# Side-chain replacements in a minibinder against a Planococcaceae phosphatase family protein

A site that mixes acidic, small polar and hydrophobic residues poses a chemical problem: a binder must cover the nonpolar patches without leaving charges or hydrogen-bonding groups buried and unpaired. Here the site lay on a protein-tyrosine phosphatase family protein from Planococcaceae (possibly one domain of it), and the binder had 79 residues. All structures and outcomes came from a structure prediction model, and real binding may differ.

Target sequence: MGYDELVKGRIYLGGAADAQEVVDNENIDIVYDVRVNSVQDAEVPACPIVHAAIVERHLADSIEAGATSIKEAYESGRNIFIHCGSGNGRASVMATAVLLELGLANDLESAEQMVKEVRQSANIRPNMHEALEKLYK

Starting binder: MKGVRAEIVKRLGPDRYIVRVTFFPEGAPEPLPPIFLPVKMENPGSDEELLAEVLRERRREIEEQLRRLSEAYRRRLRR

Co-folded model of the target and the binder:
Amino acid sequence: MGYDELVKGRIYLGGAADAQEVVDNENIDIVYDVRVNSVQDAEVPACPIVHAAIVERHLADSIEAGATSIKEAYESGRNIFIHCGSGNGRASVMATAVLLELGLANDLESAEQMVKEVRQSANIRPNMHEALEKLYK
Amino acid sequence: MKGVRAEIVKRLGPDRYIVRVTFFPEGAPEPLPPIFLPVKMENPGSDEELLAEVLRERRREIEEQLRRLSEAYRRRLRR
């Protein structure tokens, strides 16, 4: 399967192509699309989709806005799917930030390790890693 | 814009904010999921003036997200 479970029963991450499958097979209440351009996918899941773009011109602020939104949804009892295009870049960045916002990881290195363990293809680019350091170090 | 409420939820610096936008569609028993916008605005004046400007300048983006959330909400009700 192309999506991965980050927090058991609560938070999943993957690519845009995985959204229908995760909504069909897991108890997902809300989807967060973190792509810059939220193109209309061929199949739209029967689940609310919030566009929380990670924008290169203000990476740290856009990451923090998305993570704050996801934290609020999580704390209200909603189960979450986070995705970008492939699921390996921006989705992994947001997942890392969310673990730290929720206090499920103690530091940036641990949060990155947790994401990499569930999604081995995760690949956080240097500029986005720098933004995470500004937010959480 | 009808059925939309905005509020500042974080102040990241003198000209940087996170604004939550909440949607209250007519006839729905509860609001739709909010969106959170990073905002950069020099000399915004009062909070009310800042929020009014966000709703005006980001109107197209907010309306598109409302449309998409409304469609998904109606689909979910059929489940």

In the starting model, the binder's strands lay against the target helix bearing Asp61 to Glu72, while the binder's helix ran along a neighbouring target strand and loops. Each round altered the running best, initially this starting design.

## Round 1

The binder's Pro34 was changed to Leu, Gln65 to Arg and Ala72 to Leu. Gln65 had rested on target His51 and hydrogen-bonded to its backbone. Pro34 had grazed target Val50, Ser69 and Glu72, and Ala72 target Cys47 and Pro48.

The variant came out far behind in the prediction, with no reliable placement on the target. Larger side chains may have crowded the interface.

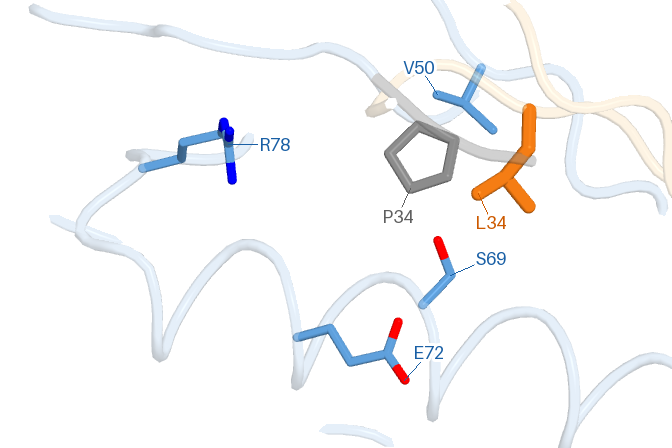
Pro34 to Leu near target Val50, Ser69 and Glu72, with the old side chain gray, the new one orange and target residues blue. Here and below, any dashes link polar atoms that lie close in one sampled model; only those that persist from model to model count as bonds in the text.

## Round 2

Binder Leu12 became Phe, Phe36 became Tyr and Arg79 became His. Leu12 had touched target Asp61, Phe36 had covered target Ala65, Thr68, Ser69 and Glu72, and Arg79 had hydrogen-bonded to the backbone of target Ala46.

The set was predicted to be strongly deleterious, and the binding mode became uncertain. The longer Tyr may have fitted poorly against the target helix, although it was not tested alone.

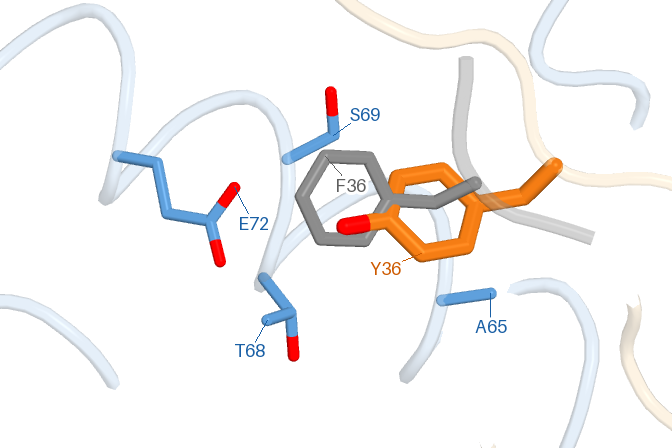
Phe36 to Tyr beside target Ala65, Thr68, Ser69 and Glu72.

## Round 3

The binder replacements were Pro33 to Asp, Pro34 to Ser and Arg67 to Glu. Pro33 had sat against target Ile30 and Pro48, Pro34 had made only glancing contacts, and Arg67 had brushed target Gln40.

The prediction put this design far behind and could not place it dependably. Removing adjacent prolines probably loosened the loop, and Asp would poorly suit a nonpolar patch.

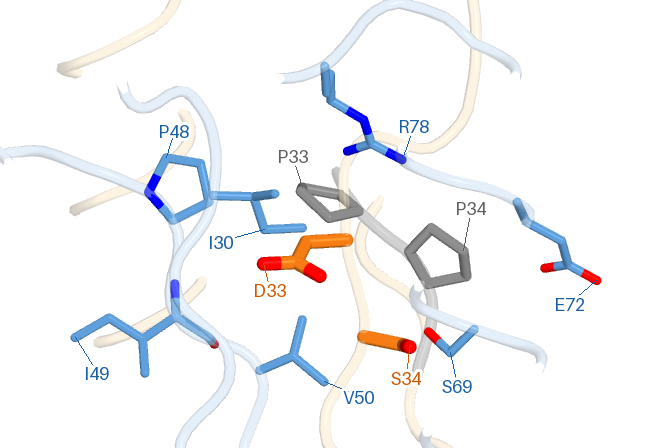
Pro33 to Asp and Pro34 to Ser near target Ile30, Pro48 and Val50.

## Round 4

Binder Lys10 was changed to Phe, Leu69 to Phe, Arg75 to Gln and Arg79 to Ile. Lys10 had formed a salt bridge with target Glu64 and a hydrogen bond with Thr68. Leu69 had touched target Pro48, Arg75 target Val44 and Ala46, and Arg79 target Ala46.

A strongly deleterious effect was predicted, and no trustworthy complex emerged. Phe cannot supply the charge pairing of Lys10, which may have contributed.

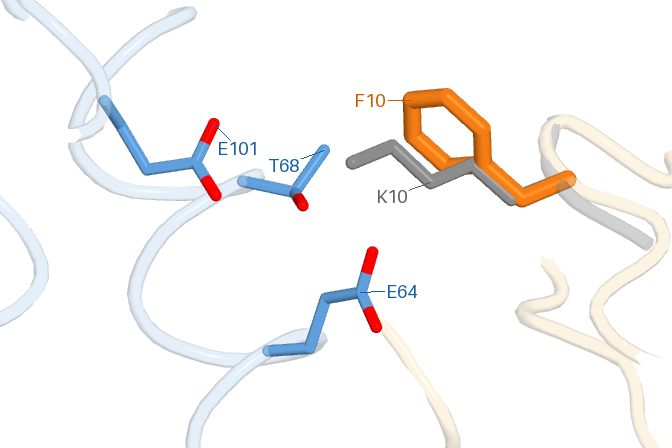
Lys10 to Phe, laid onto the earlier pose, near target Glu64, Thr68 and Glu101.

## Round 5

This round combined binder Pro33 to Glu, Phe36 to Tyr, Pro38 to Phe and Arg74 to Ala. Pro33 had met target Ile30 and Pro48, Phe36 had covered the target helix, and Pro38 had fitted against target Asp61, Ser62 and Ala65. Arg74 had no persistent contact.

The variant came out far behind in the prediction, its position unresolved. A compact proline lets two backbones approach closely, and Phe may have prevented that.

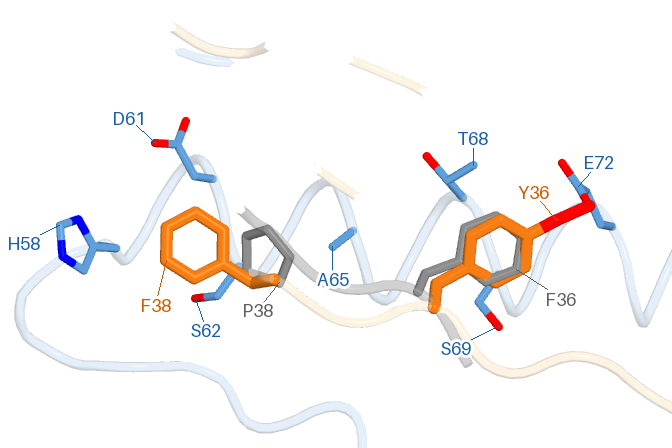
Phe36 to Tyr and Pro38 to Phe along target Asp61, Ser62, Ala65, Thr68, Ser69 and Glu72.

## Round 6

Binder Tyr17 became Trp, Lys40 became Val and Met41 became Ile. The first two lay in strands and the third in a loop, and none had steadily touched the target.

The combination was predicted to be beneficial and became the running best. Val40 now grazed target His58, Trp17 and Ile41 stayed clear, and binder Arg76 lost its salt bridge with target Asp29. These contacts did not explain the gain; the β-branched Val and Ile may have steadied the binder's own fold.

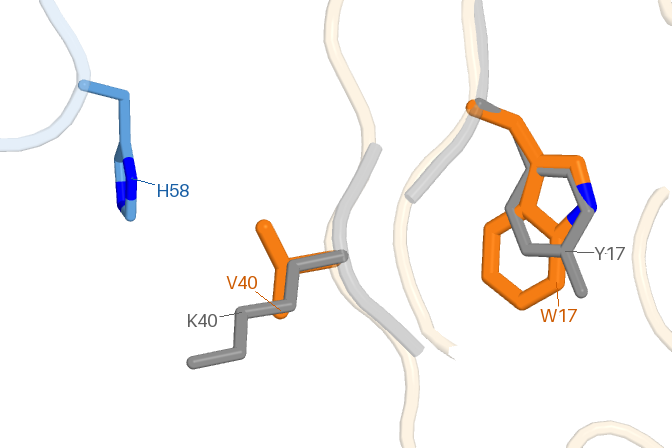
Lys40 to Val and Tyr17 to Trp, with target His58.

## Round 7

The binder replacements were Arg20 to Tyr, Pro34 to Ile, Phe36 to Ile and Leu69 to Lys. Arg20 had paired with target Glu72, Pro34 and Phe36 had respectively brushed and covered the target surface around Ser69, and Leu69 had rested on target Pro48.

This design fell far behind in the prediction and lacked a credible binding mode. Plausibly, losing a salt bridge and putting charge against a nonpolar ring both hurt.

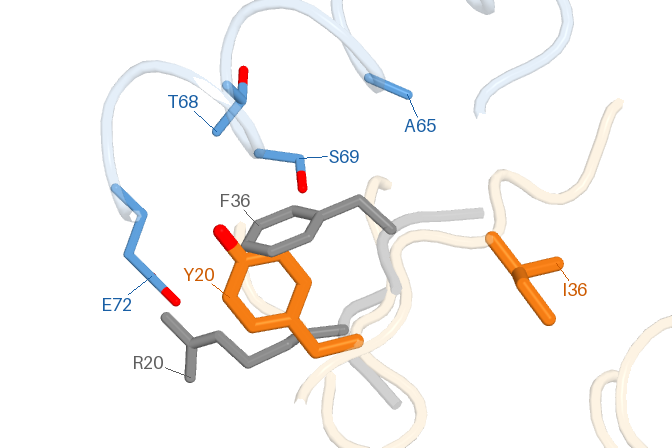
Phe36 to Ile and Arg20 to Tyr, laid onto the earlier pose, by target Ala65, Thr68, Ser69 and Glu72.

## Round 8

Binder Lys10 was changed to Arg, Phe36 to Leu, Pro38 to Ser and Ala72 to Gln. Lys10 had bonded to target Glu64 and Thr68, Phe36 and Pro38 had flanked target Ala65, and Ala72 had touched target Pro48.

The replacements were predicted to be strongly deleterious, leaving the docking uncertain. Arg preserved the charge, so the cost may have lain in shape, including the loss of the rings flanking target Ala65.

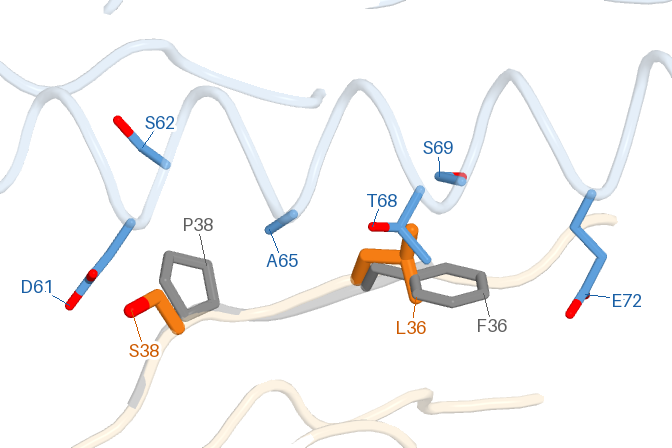
Phe36 to Leu and Pro38 to Ser, laid onto the earlier pose, along target Asp61, Ser62, Ala65, Thr68, Ser69 and Glu72.

## Round 9

Binder Phe36 became His, Glu42 became Pro and Arg75 became Ala. Phe36 had lain across target Ala65, Thr68, Ser69 and Glu72, and Arg75 had touched target Val44 and hydrogen-bonded to its backbone. Glu42, in a loop, had no lasting contact.

The variant came out ahead in the prediction and was carried forward. His36 kept the packing on target Ala65, Thr68 and Ser69 and added hydrogen bonds to Ser69 and Glu72. Ala75 settled on target Ala46, while Pro42 stayed clear. Binder Gln65 traded its packing on target His51 for a hydrogen bond to the Ile49 backbone.

A small, flat, polar ring may suit this partly polar helix face better than Phe, Tyr, Ile or Leu, although the accompanying replacements could also account for the gain.

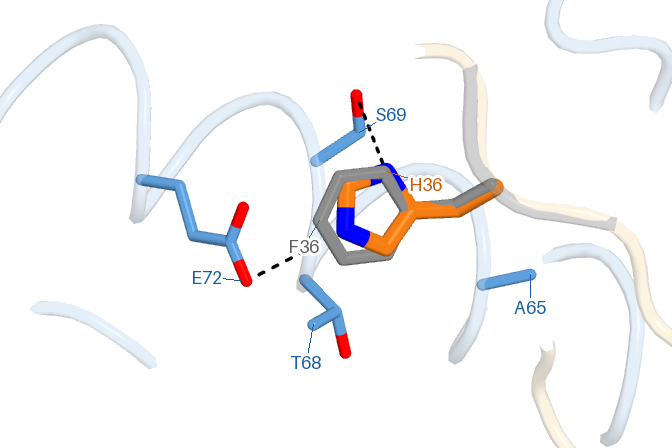
Phe36 to His against target Ala65, Thr68, Ser69 and Glu72.

## Round 10

The binder replacements were Lys10 to Leu, Ile18 to Leu, Glu71 to Gln and Ala75 to Asp. Lys10 had paired with target Glu64, and Ile18 had lain against target Glu64 and Ala65. Glu71 had skimmed target Gln40, and Ala75 had touched target Ala46.

The predicted effect was strongly deleterious, with no settled arrangement of the chains. Removing a positive charge and adding a negative one probably suited this acidic target poorly.

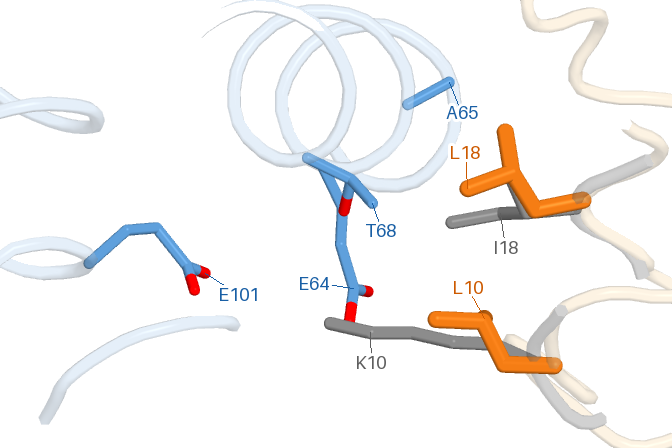
Lys10 to Leu and Ile18 to Leu, laid onto the earlier pose, near target Glu64, Ala65 and Thr68.

## Round 11

Binder Arg5 was changed to Lys, Phe24 to Tyr and Glu53 to Gln. None had been in steady contact with the target.

The set was predicted to be neutral and was not retained. The new residues also stayed off the interface, as might be expected of such conservative changes. Binder Gln65 returned to packing on target His51 and released the Ile49 backbone.

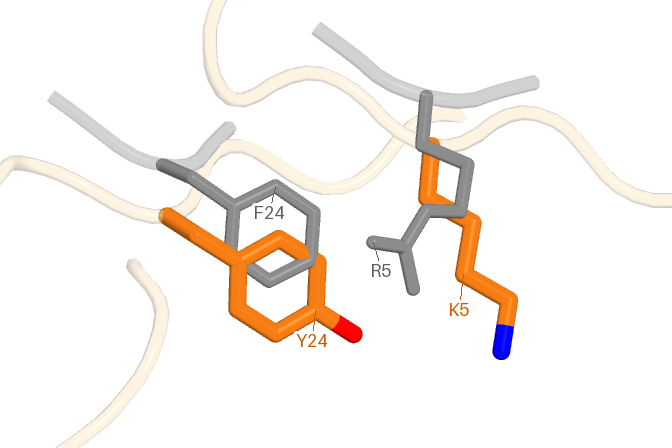
Arg5 to Lys and Phe24 to Tyr, with no target residue close enough to be drawn.

## Round 12

Binder Lys10 became Pro, Leu12 became Glu and Ile18 became Val. These strand residues had respectively paired with target Glu64, touched target Asp61, and lain against target Glu64 and Ala65.

The design came out far behind in the prediction and could not be positioned reliably. Pro may have disrupted the strand as well as removing the salt bridge, and Glu would be expected to repel target Asp61.

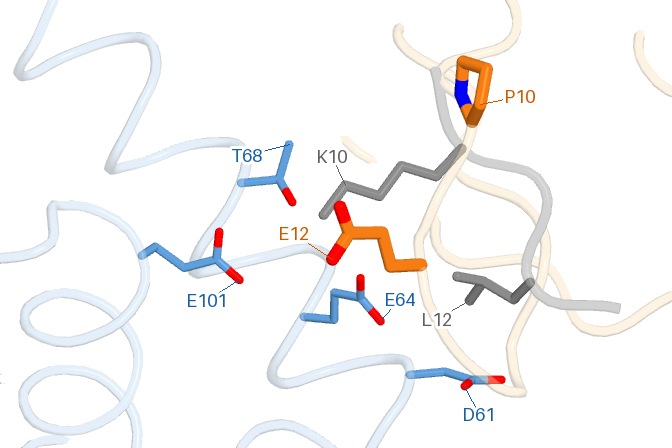
Leu12 to Glu and Lys10 to Pro, laid onto the earlier pose, near target Asp61, Glu64 and Thr68.

## Round 13

This round combined binder Lys10 to Ser, Pro38 to Leu, Arg68 to Tyr and Leu69 to Tyr. Lys10 had paired with target Glu64, and Pro38 had fitted against target Asp61, Ser62 and Ala65. Arg68 had hydrogen-bonded to target Ser38, and Leu69 had touched target Pro48.

Together they were predicted to be strongly deleterious, and the complex was poorly defined. Both the strand and helix contacts had been altered, perhaps leaving neither able to anchor the binder.

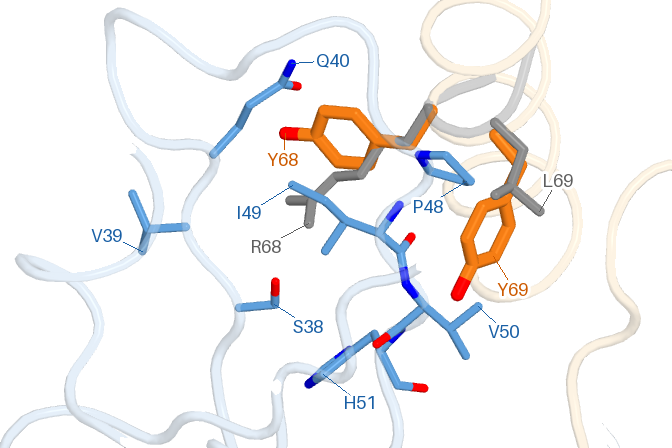
Arg68 to Tyr and Leu69 to Tyr, laid onto the earlier pose, near target Ser38, Pro48, Val50 and His51.

## Round 14

The binder replacements were Phe24 to Tyr, Tyr73 to Arg, Arg76 to Lys and Arg79 to Gln. Arg76 had lightly touched target Ala46 and Pro48; the others had no persistent contact.

The variant came out ahead in the prediction and became the running best. Lys76 and Gln79 grazed target Ala46, while Tyr24 and Arg73 stayed clear. Binder Gln65 switched from the target Ile49 backbone to packing on His51. That switch and Tyr24 had both appeared in the neutral round 11, which pointed tentatively to the changes at the helix end, but the contacts offered no clear explanation.

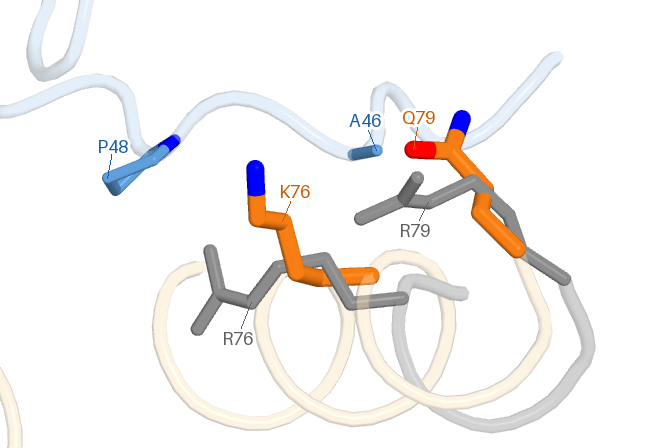
Arg76 to Lys and Arg79 to Gln near target Ala46 and Pro48.

## Round 15

Binder Pro33 was changed to Arg, Pro38 to Leu, Arg68 to Leu and Glu71 to Asp. Pro33 had rested on target Ile30 and Pro48, and Pro38 on target Asp61, Ser62 and Ala65. Arg68 had hydrogen-bonded to target Ser38, and Glu71 had brushed target Val44.

The prediction placed the variant far behind, in a different pose. Arg33 reached target Gln40, Val44 and Pro45. Leu38 touched target Val50, Ala52 and Ala65 and formed a backbone hydrogen bond with His51. Leu68 met target Asn37 and Val39, and Asp71 lost contact. The prolines may have helped specify the original fit, for which the new contacts evidently did not compensate.

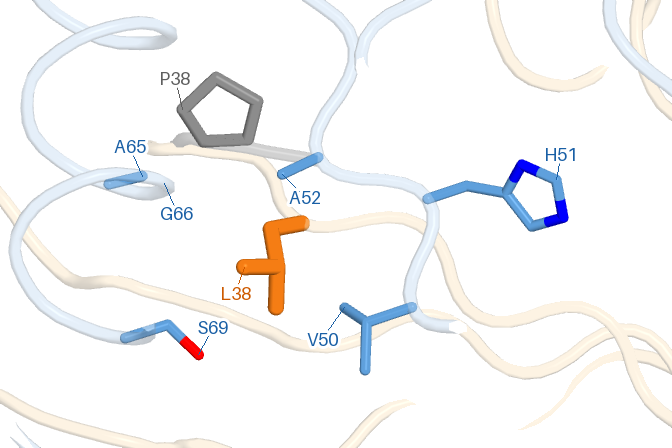
Pro38 to Leu, with the old binder laid onto the new pose, near target Val50, His51, Ala52 and Ala65.

## Round 16

Binder Leu37 became Val, Gln65 became Asp and Lys76 became Gly. Gln65 had leaned on target His51 and hydrogen-bonded to its backbone. Leu37 had grazed target Ala65, and Lys76 target Ala46.

The set was predicted to be strongly deleterious. None of the new residues held a contact. Binder Arg68 moved from target Ser38 to His51 and binder Ala75 left target Ala46, though binder Lys10 gained packing on target Glu64. Asp is shorter than Gln and lacks its hydrogen-bond donor, and Gly weakens helices, so the binder helix may have lost its hold.

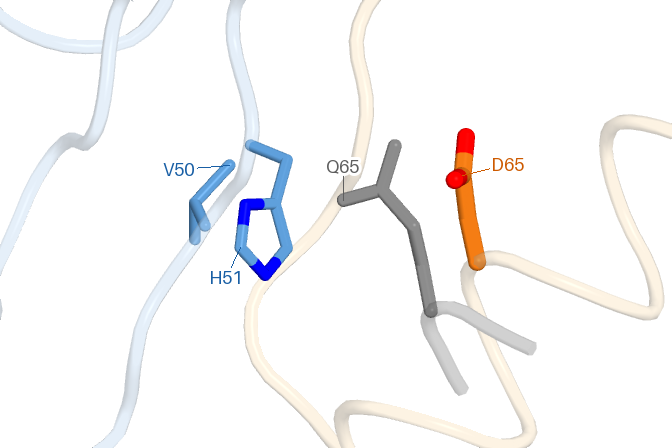
Gln65 to Asp near target Val50 and His51.

## Round 17

The binder replacements were Ile18 to Met, Val40 to His, Leu69 to Tyr and Ala75 to Trp. Ile18 had touched target Glu64 and Ala65, Val40 had skimmed target His58, and Leu69 and Ala75 had rested on target Pro48 and Ala46, respectively.

This design came out behind in the prediction, with a shifted pose. Met18 kept the old contacts and His40 had none, while Tyr69 also reached target Val50 and Trp75 target Pro45. Despite some new contacts elsewhere, binder Lys10 and His36 lost their hydrogen bonds to target Thr68 and Glu72, and binder Pro33 left target Pro48. The bulkier aromatics may have levered the binder out of register.

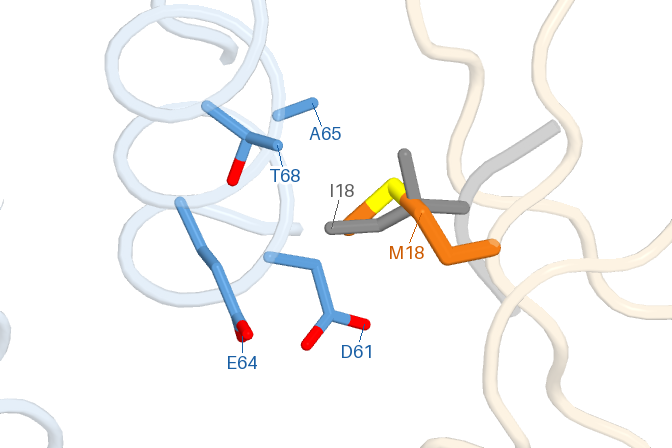
Ile18 to Met beside target Asp61, Glu64, Ala65 and Thr68.

## The resulting design

The best design overall was that of round 14, which also carried the replacements from rounds 6 and 9. It came out far ahead of the start in the prediction, with a confidently modelled interface.

Final binder: MKGVRAEIVKRLGPDRWIVRVTFYPEGAPEPLPPIHLPVVIPNPGSDEELLAEVLRERRREIEEQLRRLSEARRAKLRQ

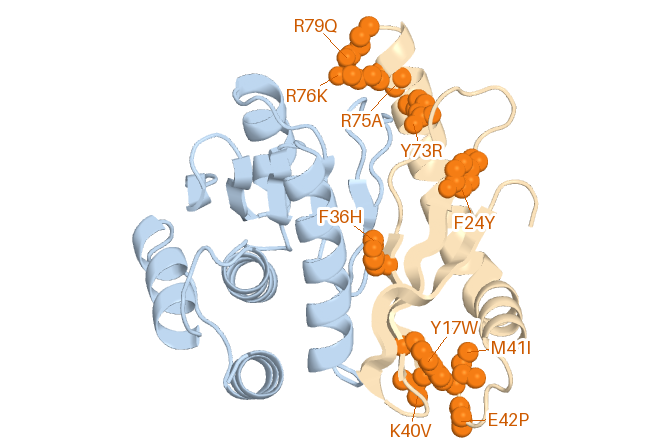
The whole final complex, with the target pale blue, the binder pale orange and side chains that differ from the start as orange spheres.

## What the predictions favored

Because replacements always came in groups, preferences at single positions remained inferences. Along the target helix, the predictions favored positive binder side chains opposite the acids: Lys10 with Glu64, Arg16 with Asp61 and Arg20 with Glu72. Binder Leu12 and Ile18 supplied aliphatic packing, Pro38 a compact fit beside target Ala65, and His36 a ring able to hydrogen-bond to target Ser69 and Glu72.

Across the rest of the site, they favored modest nonpolar binder residues, with Pro33 on target Ile30 and Pro48, Leu69 on Pro48 and Ala75 on Ala46. Long hydrogen-bond donors, binder Gln65 and Arg68, served the target His51 backbone and Ser38.

The predictions argued against replacing binder Lys10, Pro33 or Pro38, adding acidic residues at the interface, or putting bulky aromatics on the contact face of the binder helix. Every set predicted to be beneficial left the salt bridges to the target helix in place, and most of its replacements lay at or beyond the interface rim.